Designing a minibinder for a lipocalin-like protein

The target is a lipocalin-like domain-containing protein from Prevotellaceae.

Target sequence: MKQLTIKSLLATLATPFLLASCNVETSDNGPLDGFWHLEQVDTLATGGTTDYSSGYVFWGVQKDLIYIKDSSNSNVGAYYLRFNQTHDSLHITKIYLDHGHEDNPNHEQGGDIPVEAIDRNLRFLGLNALPEHFKKEALNGNRMILSTEKLRLKFKKF

Starting binder: DDDDFRILRRFLADSEVVRAYFKVARALARLASGGDGDGDGYRAALIKLRFLSEFMKKIYRYLRDRR

Predicted complex (target, then binder):
Amino acid sequence: MKQLTIKSLLATLATPFLLASCNVETSDNGPLDGFWHLEQVDTLATGGTTDYSSGYVFWGVQKDLIYIKDSSNSNVGAYYLRFNQTHDSLHITKIYLDHGHEDNPNHEQGGDIPVEAIDRNLRFLGLNALPEHFKKEALNGNRMILSTEKLRLKFKKF
Amino acid sequence: DDDDFRILRRFLADSEVVRAYFKVARALARLASGGDGDGDGYRAALIKLRFLSEFMKKIYRYLRDRR
Repeated sequence: MKQLTIKSLLATLATPFLLASCNVETSDNGPLDGFWHLEQVDTLATGGTTDYSSGYVFWGVQKDLIYIKDSSNSNVGAYYLRFNQTHDSLHITKIYLDHGHEDNPNHEQGGDIPVEAIDRNLRFLGLNALPEHFKKEALNGNRMILSTEKLRLKFKKF
Repeated sequence: DDDDFRILRRFLADSEVVRAYFKVARALARLASGGDGDGDGYRAALIKLRFLSEFMKKIYRYLRDRR
């Protein structure tokens, strides 16, 4: 079988990227996709702020998944979120504790462990309700600001 | 395996996370060649690579399992 050239492969892939820039007919998440560093959490009722900028709390977004973790602290679990979004909002619909021990993934029976309630670890990672409803106060390729009635979360894209 | 190759190609095509991985890897390479292997920048890069590696493995399994 003749080996495909890199030029043929790149040309074949370029057309879907052009269509994906529309974001209307693809599964990509537009500017939400990527690797986000949580920089700051504001408490709206008091005007207080908590500085996360020297820490290692990250949100990764791709496909149907948001991966959240404090990457400096193995005692805080890692979680996968399911979500949907509109122009103005991000809705977290399900949360799963990462169960990295799964060797035979059957998406119907196993893998990650459903979370039923928000705990201190999830609050530290930015989630305070399940389901959670964020307003998108800002979202572009560099910055994301999400808010609830009580909190504002500020992210920087790496 | 042909299925793994197709999954990898789709993953690369849709890849803000993969782009971030290689951005961090290049930053780590610069820090390593500058002789600062134990600095805060080096440690931060390793932490970011670990996050991205874990997430990329999950996305790969997610794509494989949905076929």

Every structure here is a computational prediction, and every outcome is judged from the modelled interface rather than measured.

1. What happens when the binder's third helix takes the replacement E54P? Prediction: The design ranks far worse than the start, which remains the working design. Binder E54 forms a hydrogen bond with target Y67 and a salt bridge with target K69, whereas the proline version cannot be placed reliably on the target. Proline can form neither bond and lacks the backbone NH that a helix uses, so a distorted helix is a likely cause.

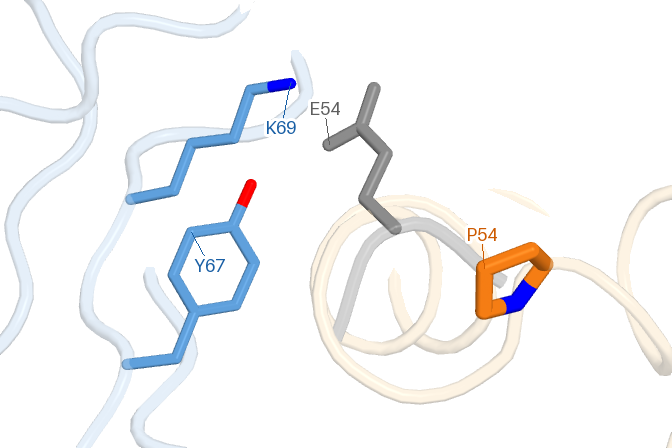
E54P is shown with the old side chain in gray, the new one in orange, and target Y67 and K69 in blue. In every panel, a dashed line is a polar contact in that particular model; the text counts only contacts that most of the models share.

2. One turn along that helix, what does K58A do? Prediction: Computed binding goes down sharply. Alanine still touches target Y80 and also meets Y67, but the lysine's salt bridge to target D112 is gone. The binder shifts, and its E54 loses both polar bonds, which suggests that a long, positive side chain at 58 helps seat the helix.

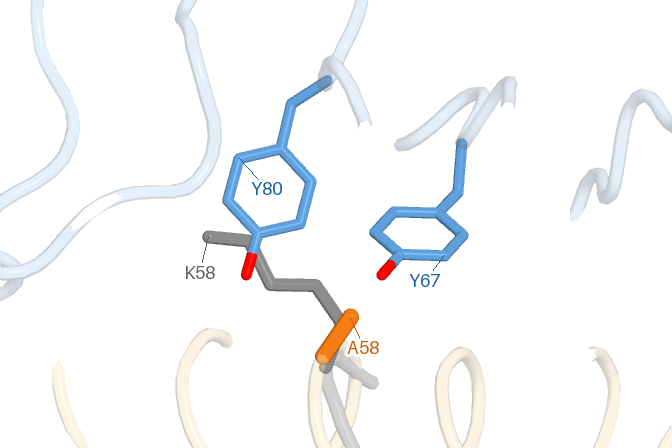
K58A is shown beside target Y67 and Y80.

3. How does the combination A44M/I47Y/K58R, all in helix 3, fare? Prediction: It ranks better and becomes the working design. Binder M44 reaches beyond target Y56 to F58. Binder Y47 keeps the contacts with target Y56 and S71, adds S72, and makes a backbone hydrogen bond to S71. Binder R58 preserves the salt bridge to target D112, though it lies near the positive target R82. The larger residues at 44 and 47 plausibly cover the aromatic patch more fully, but this design alone cannot divide the credit.

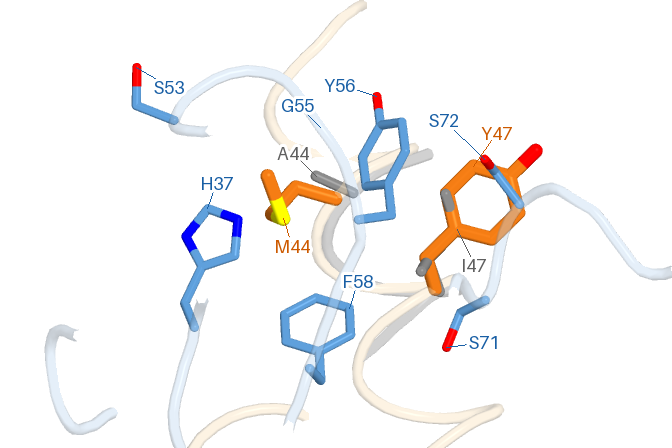
I47Y and A44M are shown among target residues including Y56, F58, S71 and S72.

4. Near the end of helix 3, what follows from Y62I? Prediction: The ranking is about the same, and the working design keeps tyrosine. Isoleucine trades contacts with target K63 and D64 for one with L65, while binder R58 gains a salt bridge to target D98. This position appears to allow more than one arrangement.

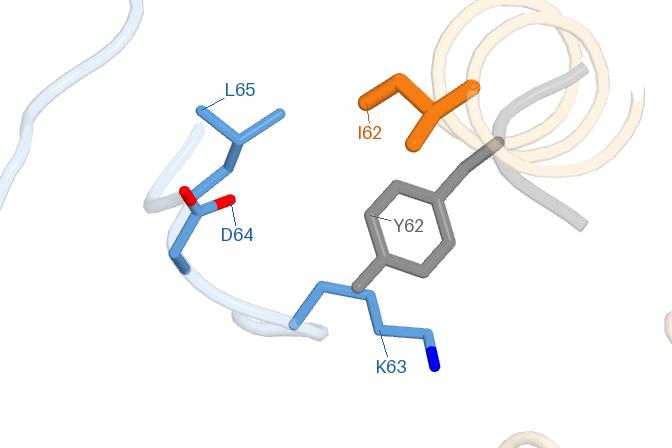
Y62I is shown with target K63, D64 and L65.

5. What comes of enlarging a ring in the middle of helix 3 with F55W? Prediction: Predicted binding is weaker. Phenylalanine lies across target G60, V61, Q62, Y67 and Y80. Tryptophan gains target F35 but leaves V61 and Y80, and binder Y47 loses its backbone hydrogen bond. Glycine has no side chain, so target G60 probably leaves a shallow hollow that suits the smaller ring.

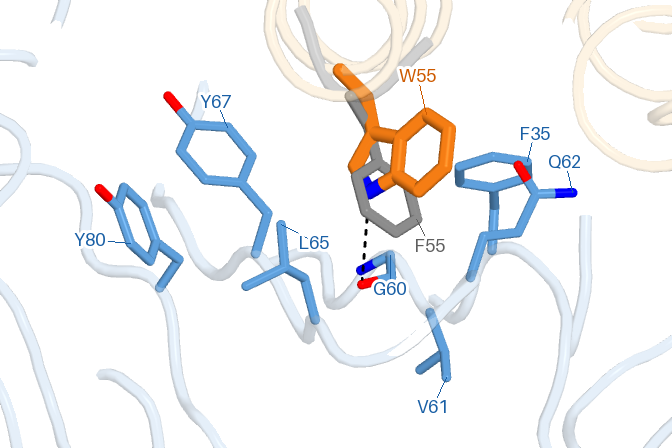
F55W is shown against target residues including F35, G60, Q62, Y67 and Y80.

6. Does adding a hydroxyl in helix 1, through F11Y, make a difference? Prediction: Computed binding is essentially unchanged, and the replacement is not kept. Binder F11 only grazes target Q62, and tyrosine finds no lasting partner, so there seems to be little contact to gain or lose.

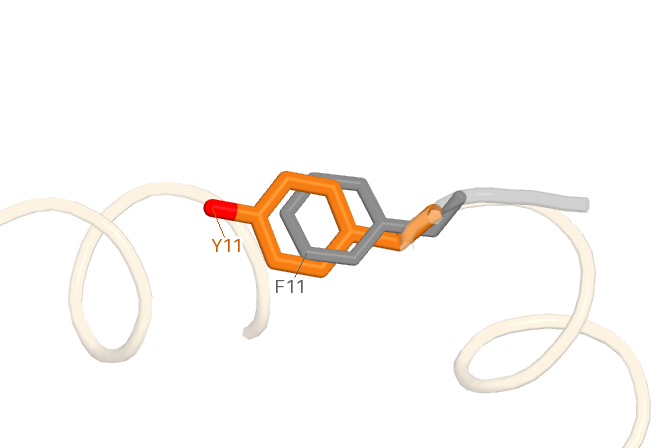
F11Y is shown with no target residue near enough to draw.

7. Where does A20F/Y60K/R61Y leave the binder? Prediction: It underperforms in silico by a wide margin. In helix 2, F20 keeps alanine's contact with target F35 and adds Q62. In helix 3, position 60 has no steady contact either way, and Y61 only brushes target D103, against which arginine rests. The binder shifts, separating its V24 from target F158 and its F55 from target Y80. No single replacement can be blamed.

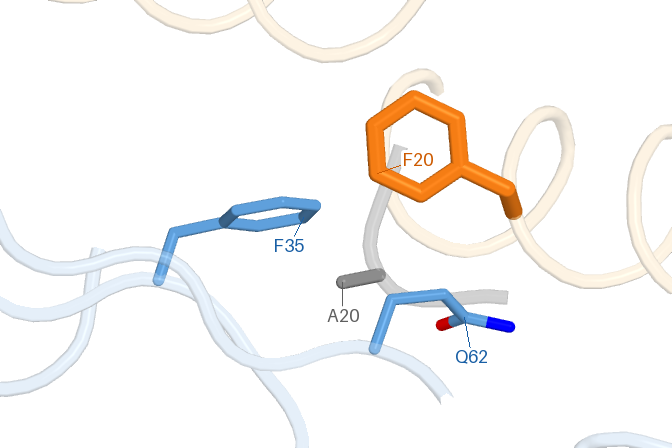
A20F is shown next to target F35 and Q62.

8. What if the ring at 55 gives way to an amide, in F55Q? Prediction: This design is predicted to bind more weakly. Glutamine touches target F35 and Y67 but gives up G60, V61, Q62 and Y80. Taken with the tryptophan result, this suggests that the site favors both the nonpolar face and the particular size of phenylalanine.

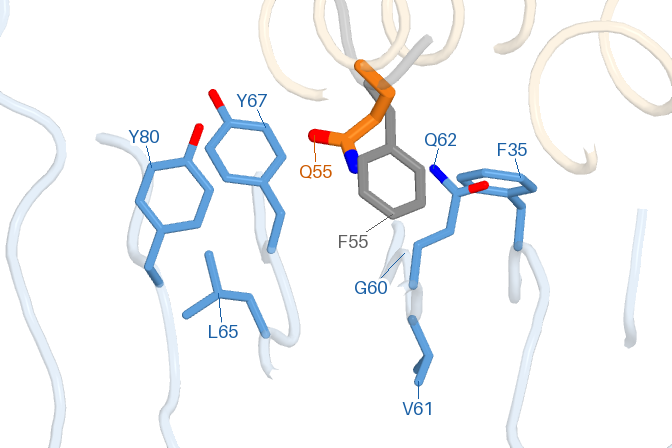
F55Q is shown with target residues including F35, G60, Q62, Y67 and Y80.

9. What about the neighboring replacement M56Y? Prediction: The design ranks worse. Neither side chain has a steady hold on the target, so direct contacts do not explain the result. The binder does move, gaining salt bridges to target K157 and D98 while losing the backbone hydrogen bond from its Y47 and the contact between its F55 and target Y80.

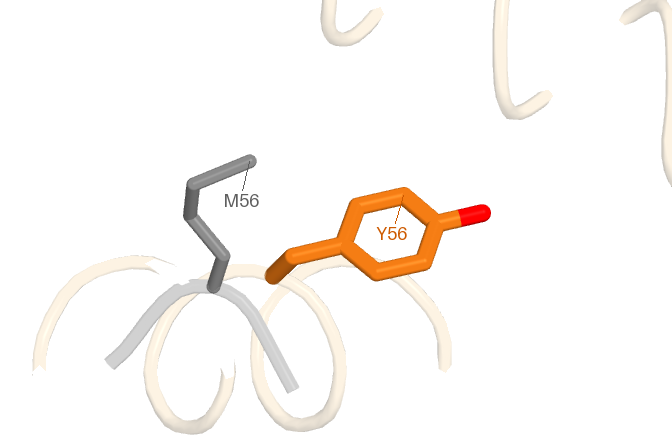
M56Y is shown without target residues, as none lies close enough.

10. How does L12S/E16H/Y62L, with one replacement in each helix, compare? Prediction: It ranks about level with the working design and is not adopted. Position 12 has no stable contact before or after. Binder H16 keeps target D33 and adds G34, while binder L62 only skims target D64 and L65, in place of tyrosine's contacts with K63 and D64. The effects may each be small, or they may cancel.

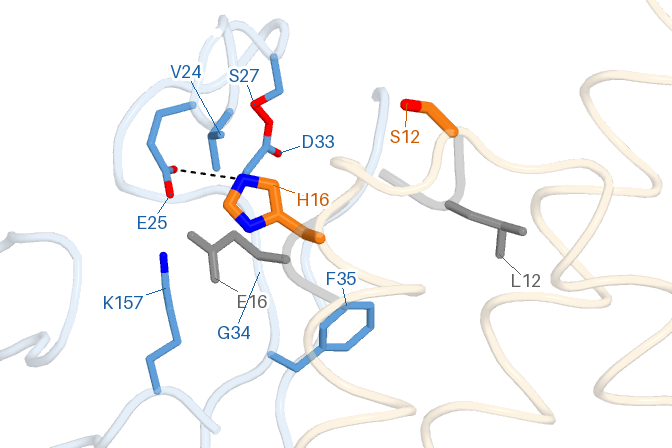
E16H and L12S are shown with target residues including D33, G34, F35 and K157.

11. What is the effect of Y21R/F55A/R67Q? Prediction: Predicted binding is far weaker, and no dependable bound arrangement emerges. Binder Y21 and R67 have no steady target contacts in the working design, whereas F55 covers the surface around target G60 and Y67. Removing that ring is the natural suspect, although the other replacements could also disturb the binder's fold.

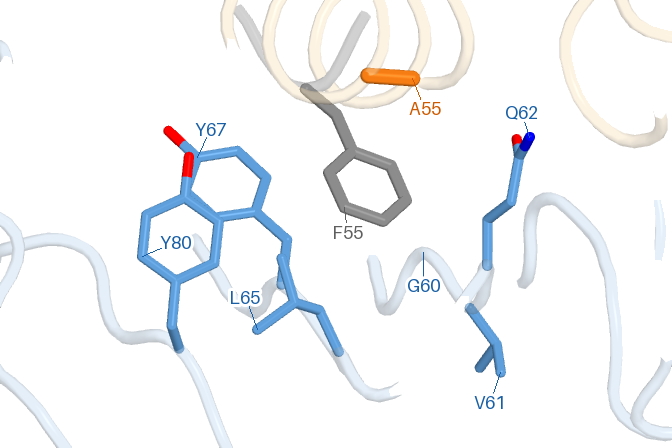
F55A is shown facing target G60, V61, Q62, L65, Y67 and Y80.

12. What happens when R58K restores the original lysine? Prediction: Computed binding holds about steady, and arginine stays in the working design. Lysine likewise touches target Y80 and pairs with D112, without the close approach to target R82. Either positive residue seems to serve, which points to A44M and I47Y, singly or together, as the source of the gain in design 3.

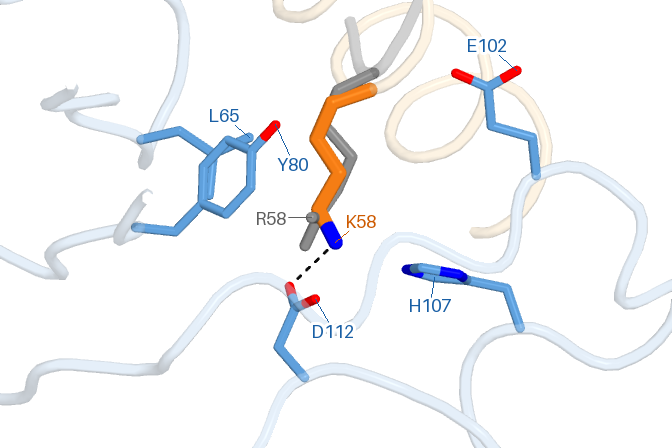
R58K is shown near target L65, Y80, E102, H107 and D112.

13. And when that lysine comes as part of V24I/Y47Q/R58K? Prediction: Computed binding goes down. Binder I24 still touches target F158. Binder Q47 keeps tyrosine's neighbors and adds target F58, but hydrogen bonds to the backbone of S72 in place of S71. Binder K58 now pairs with target D98 instead of D112, and binder F55 leaves target Y80. Since R58K alone changes little, suspicion falls on the other two replacements or on the combination.

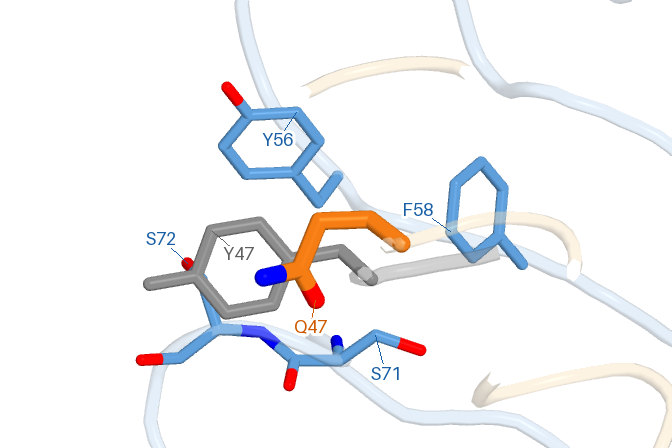
Y47Q is shown beside target Y56, F58, S71 and S72.

14. How does the interface respond to L8F/V17Q/R61S? Prediction: The design underperforms in silico. Position 8 makes no steady contact in either form. Binder Q17 trades valine's contact with target G34 for F35 and Q62, hydrogen bonding to the latter, while S61 loses arginine's contact with target D103. The new bond apparently does not offset the other changes, which include the loss of the backbone hydrogen bond from binder Y47.

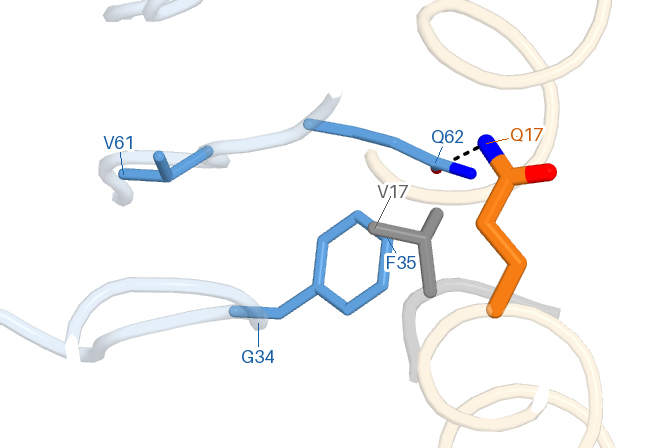
V17Q is shown with target G34, F35, V61 and Q62.

15. What do two charge reversals and a shorter side chain, R10E/L52A/R61D, bring? Prediction: The binder is predicted to bind more weakly. Its E10 forms a salt bridge with target K63, where arginine only grazes target N23, and A52 still touches target F35. Binder D61, however, loses the contact with target D103. A thinner nonpolar contact at 52 or an acid near D103 could each be costly, but the design does not separate them.

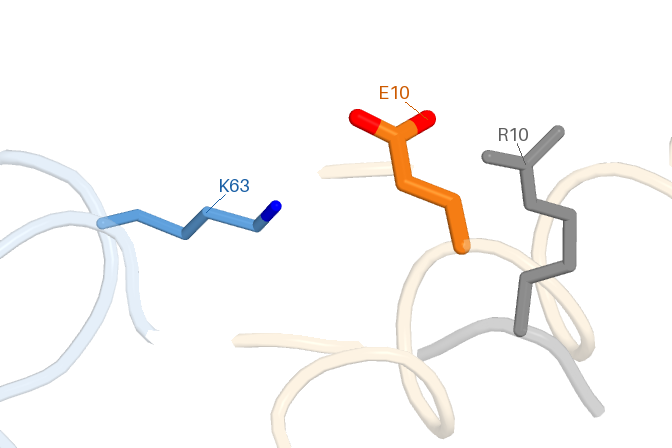
R10E is shown alongside target K63.

16. Back in helix 2, what does A20M do? Prediction: Predicted binding is stronger, and this becomes the working design. Methionine keeps the contact with target F35 and extends to F158, which binder V24 no longer touches. As the binder settles, its E16 meets target F35, its V17 makes a backbone hydrogen bond to target Q62, and its Y47 reaches target F58. A flexible, nonpolar chain seems well suited to spanning the two rings. Phenylalanine at 20 does not reach F158 in design 7, although other replacements cloud that comparison.

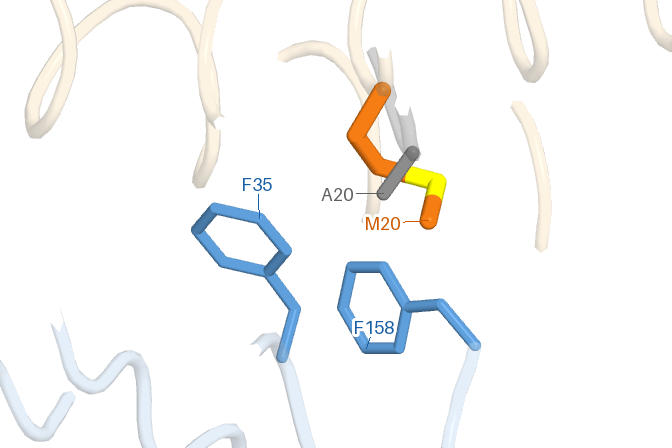
A20M is shown with target F35 and F158.

17. What results from E16T/F51H/I59L? Prediction: The design ranks far worse and has no trustworthy placement on the target. In the working design, binder E16 touches target F35 and hydrogen bonds to Q62, binder I59 also touches Q62, and binder F51 lies against target F58, W59, G60, Y67 and K69. A polar histidine in that broad, largely aromatic site is a plausible cause, but all three replacements alter interface residues.

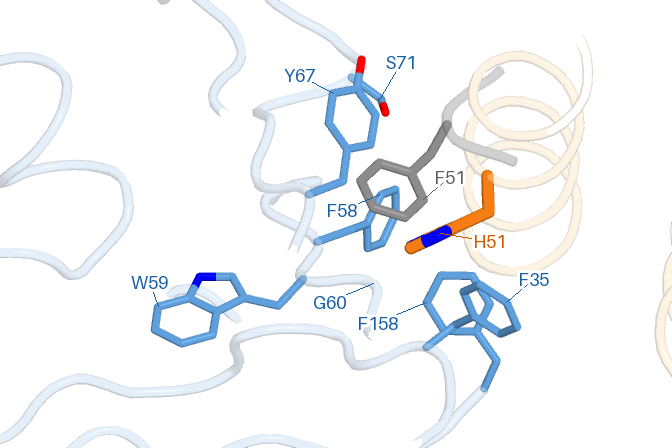
F51H is shown among target residues including F35, F58, W59, G60 and Y67.

18. How does V24I, in helix 2, behave by itself? Prediction: Computed binding goes down steeply, so valine stays. Neither residue has a steady target contact here, leaving no direct explanation. The binder shifts, and its E16 loses the contact with target F35 and the hydrogen bond to Q62, although its E54 regains bonds to target Y67 and K69. The extra bulk may change how the binder's helices fit together.

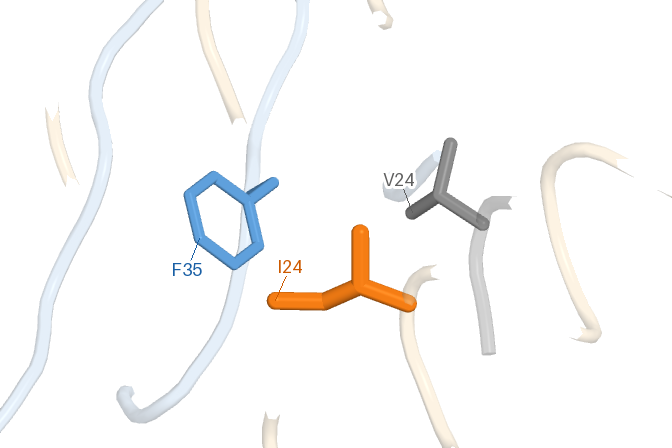
V24I is shown near target F35.

The best design overall is design 16, which carries A20M/A44M/I47Y/K58R, ranks better than the start and has a confidently predicted interface.

Final binder: DDDDFRILRRFLADSEVVRMYFKVARALARLASGGDGDGDGYRMALYKLRFLSEFMKRIYRYLRDRR

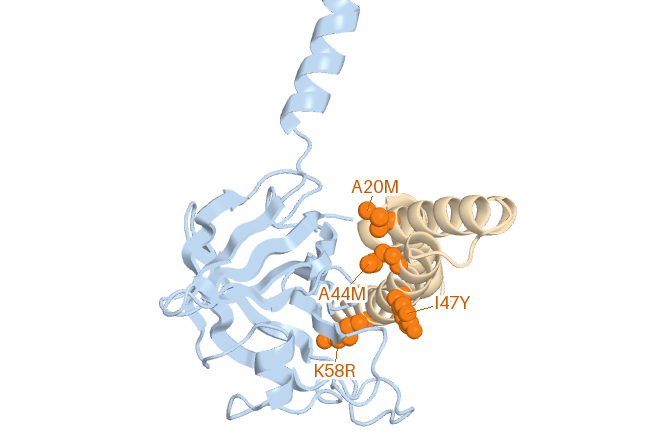
The final complex shows the target in pale blue and the binder in pale orange, with the side chains of A20M/A44M/I47Y/K58R as orange spheres.

What, then, does this target want from a binder? The predictions favor a helix that lays two phenylalanines, binder F51 and F55, on the target strands around G60 and Y67. The evidence is clearest at 55, where both a larger ring and a polar amide rank worse. Around that center, they favor side chains that reach further aromatic surface: methionine at 20 for target F35 and F158, and the pair of methionine at 44 and tyrosine at 47 for target Y56, F58 and the S71 loop. Position 58 does best with lysine or arginine, able to pair with target D112, while positions 11 and 62 tolerate the replacements tried.

The predictions disfavor proline at 54, alanine at 58, and combinations that remove either central phenylalanine. They also disfavor isoleucine at 24 and tyrosine at 56, showing that added bulk can be costly even without a steady target contact. A new hydrogen bond or salt bridge is no guarantee of stronger predicted binding, so each needs weighing against what the rest of the interface gives up.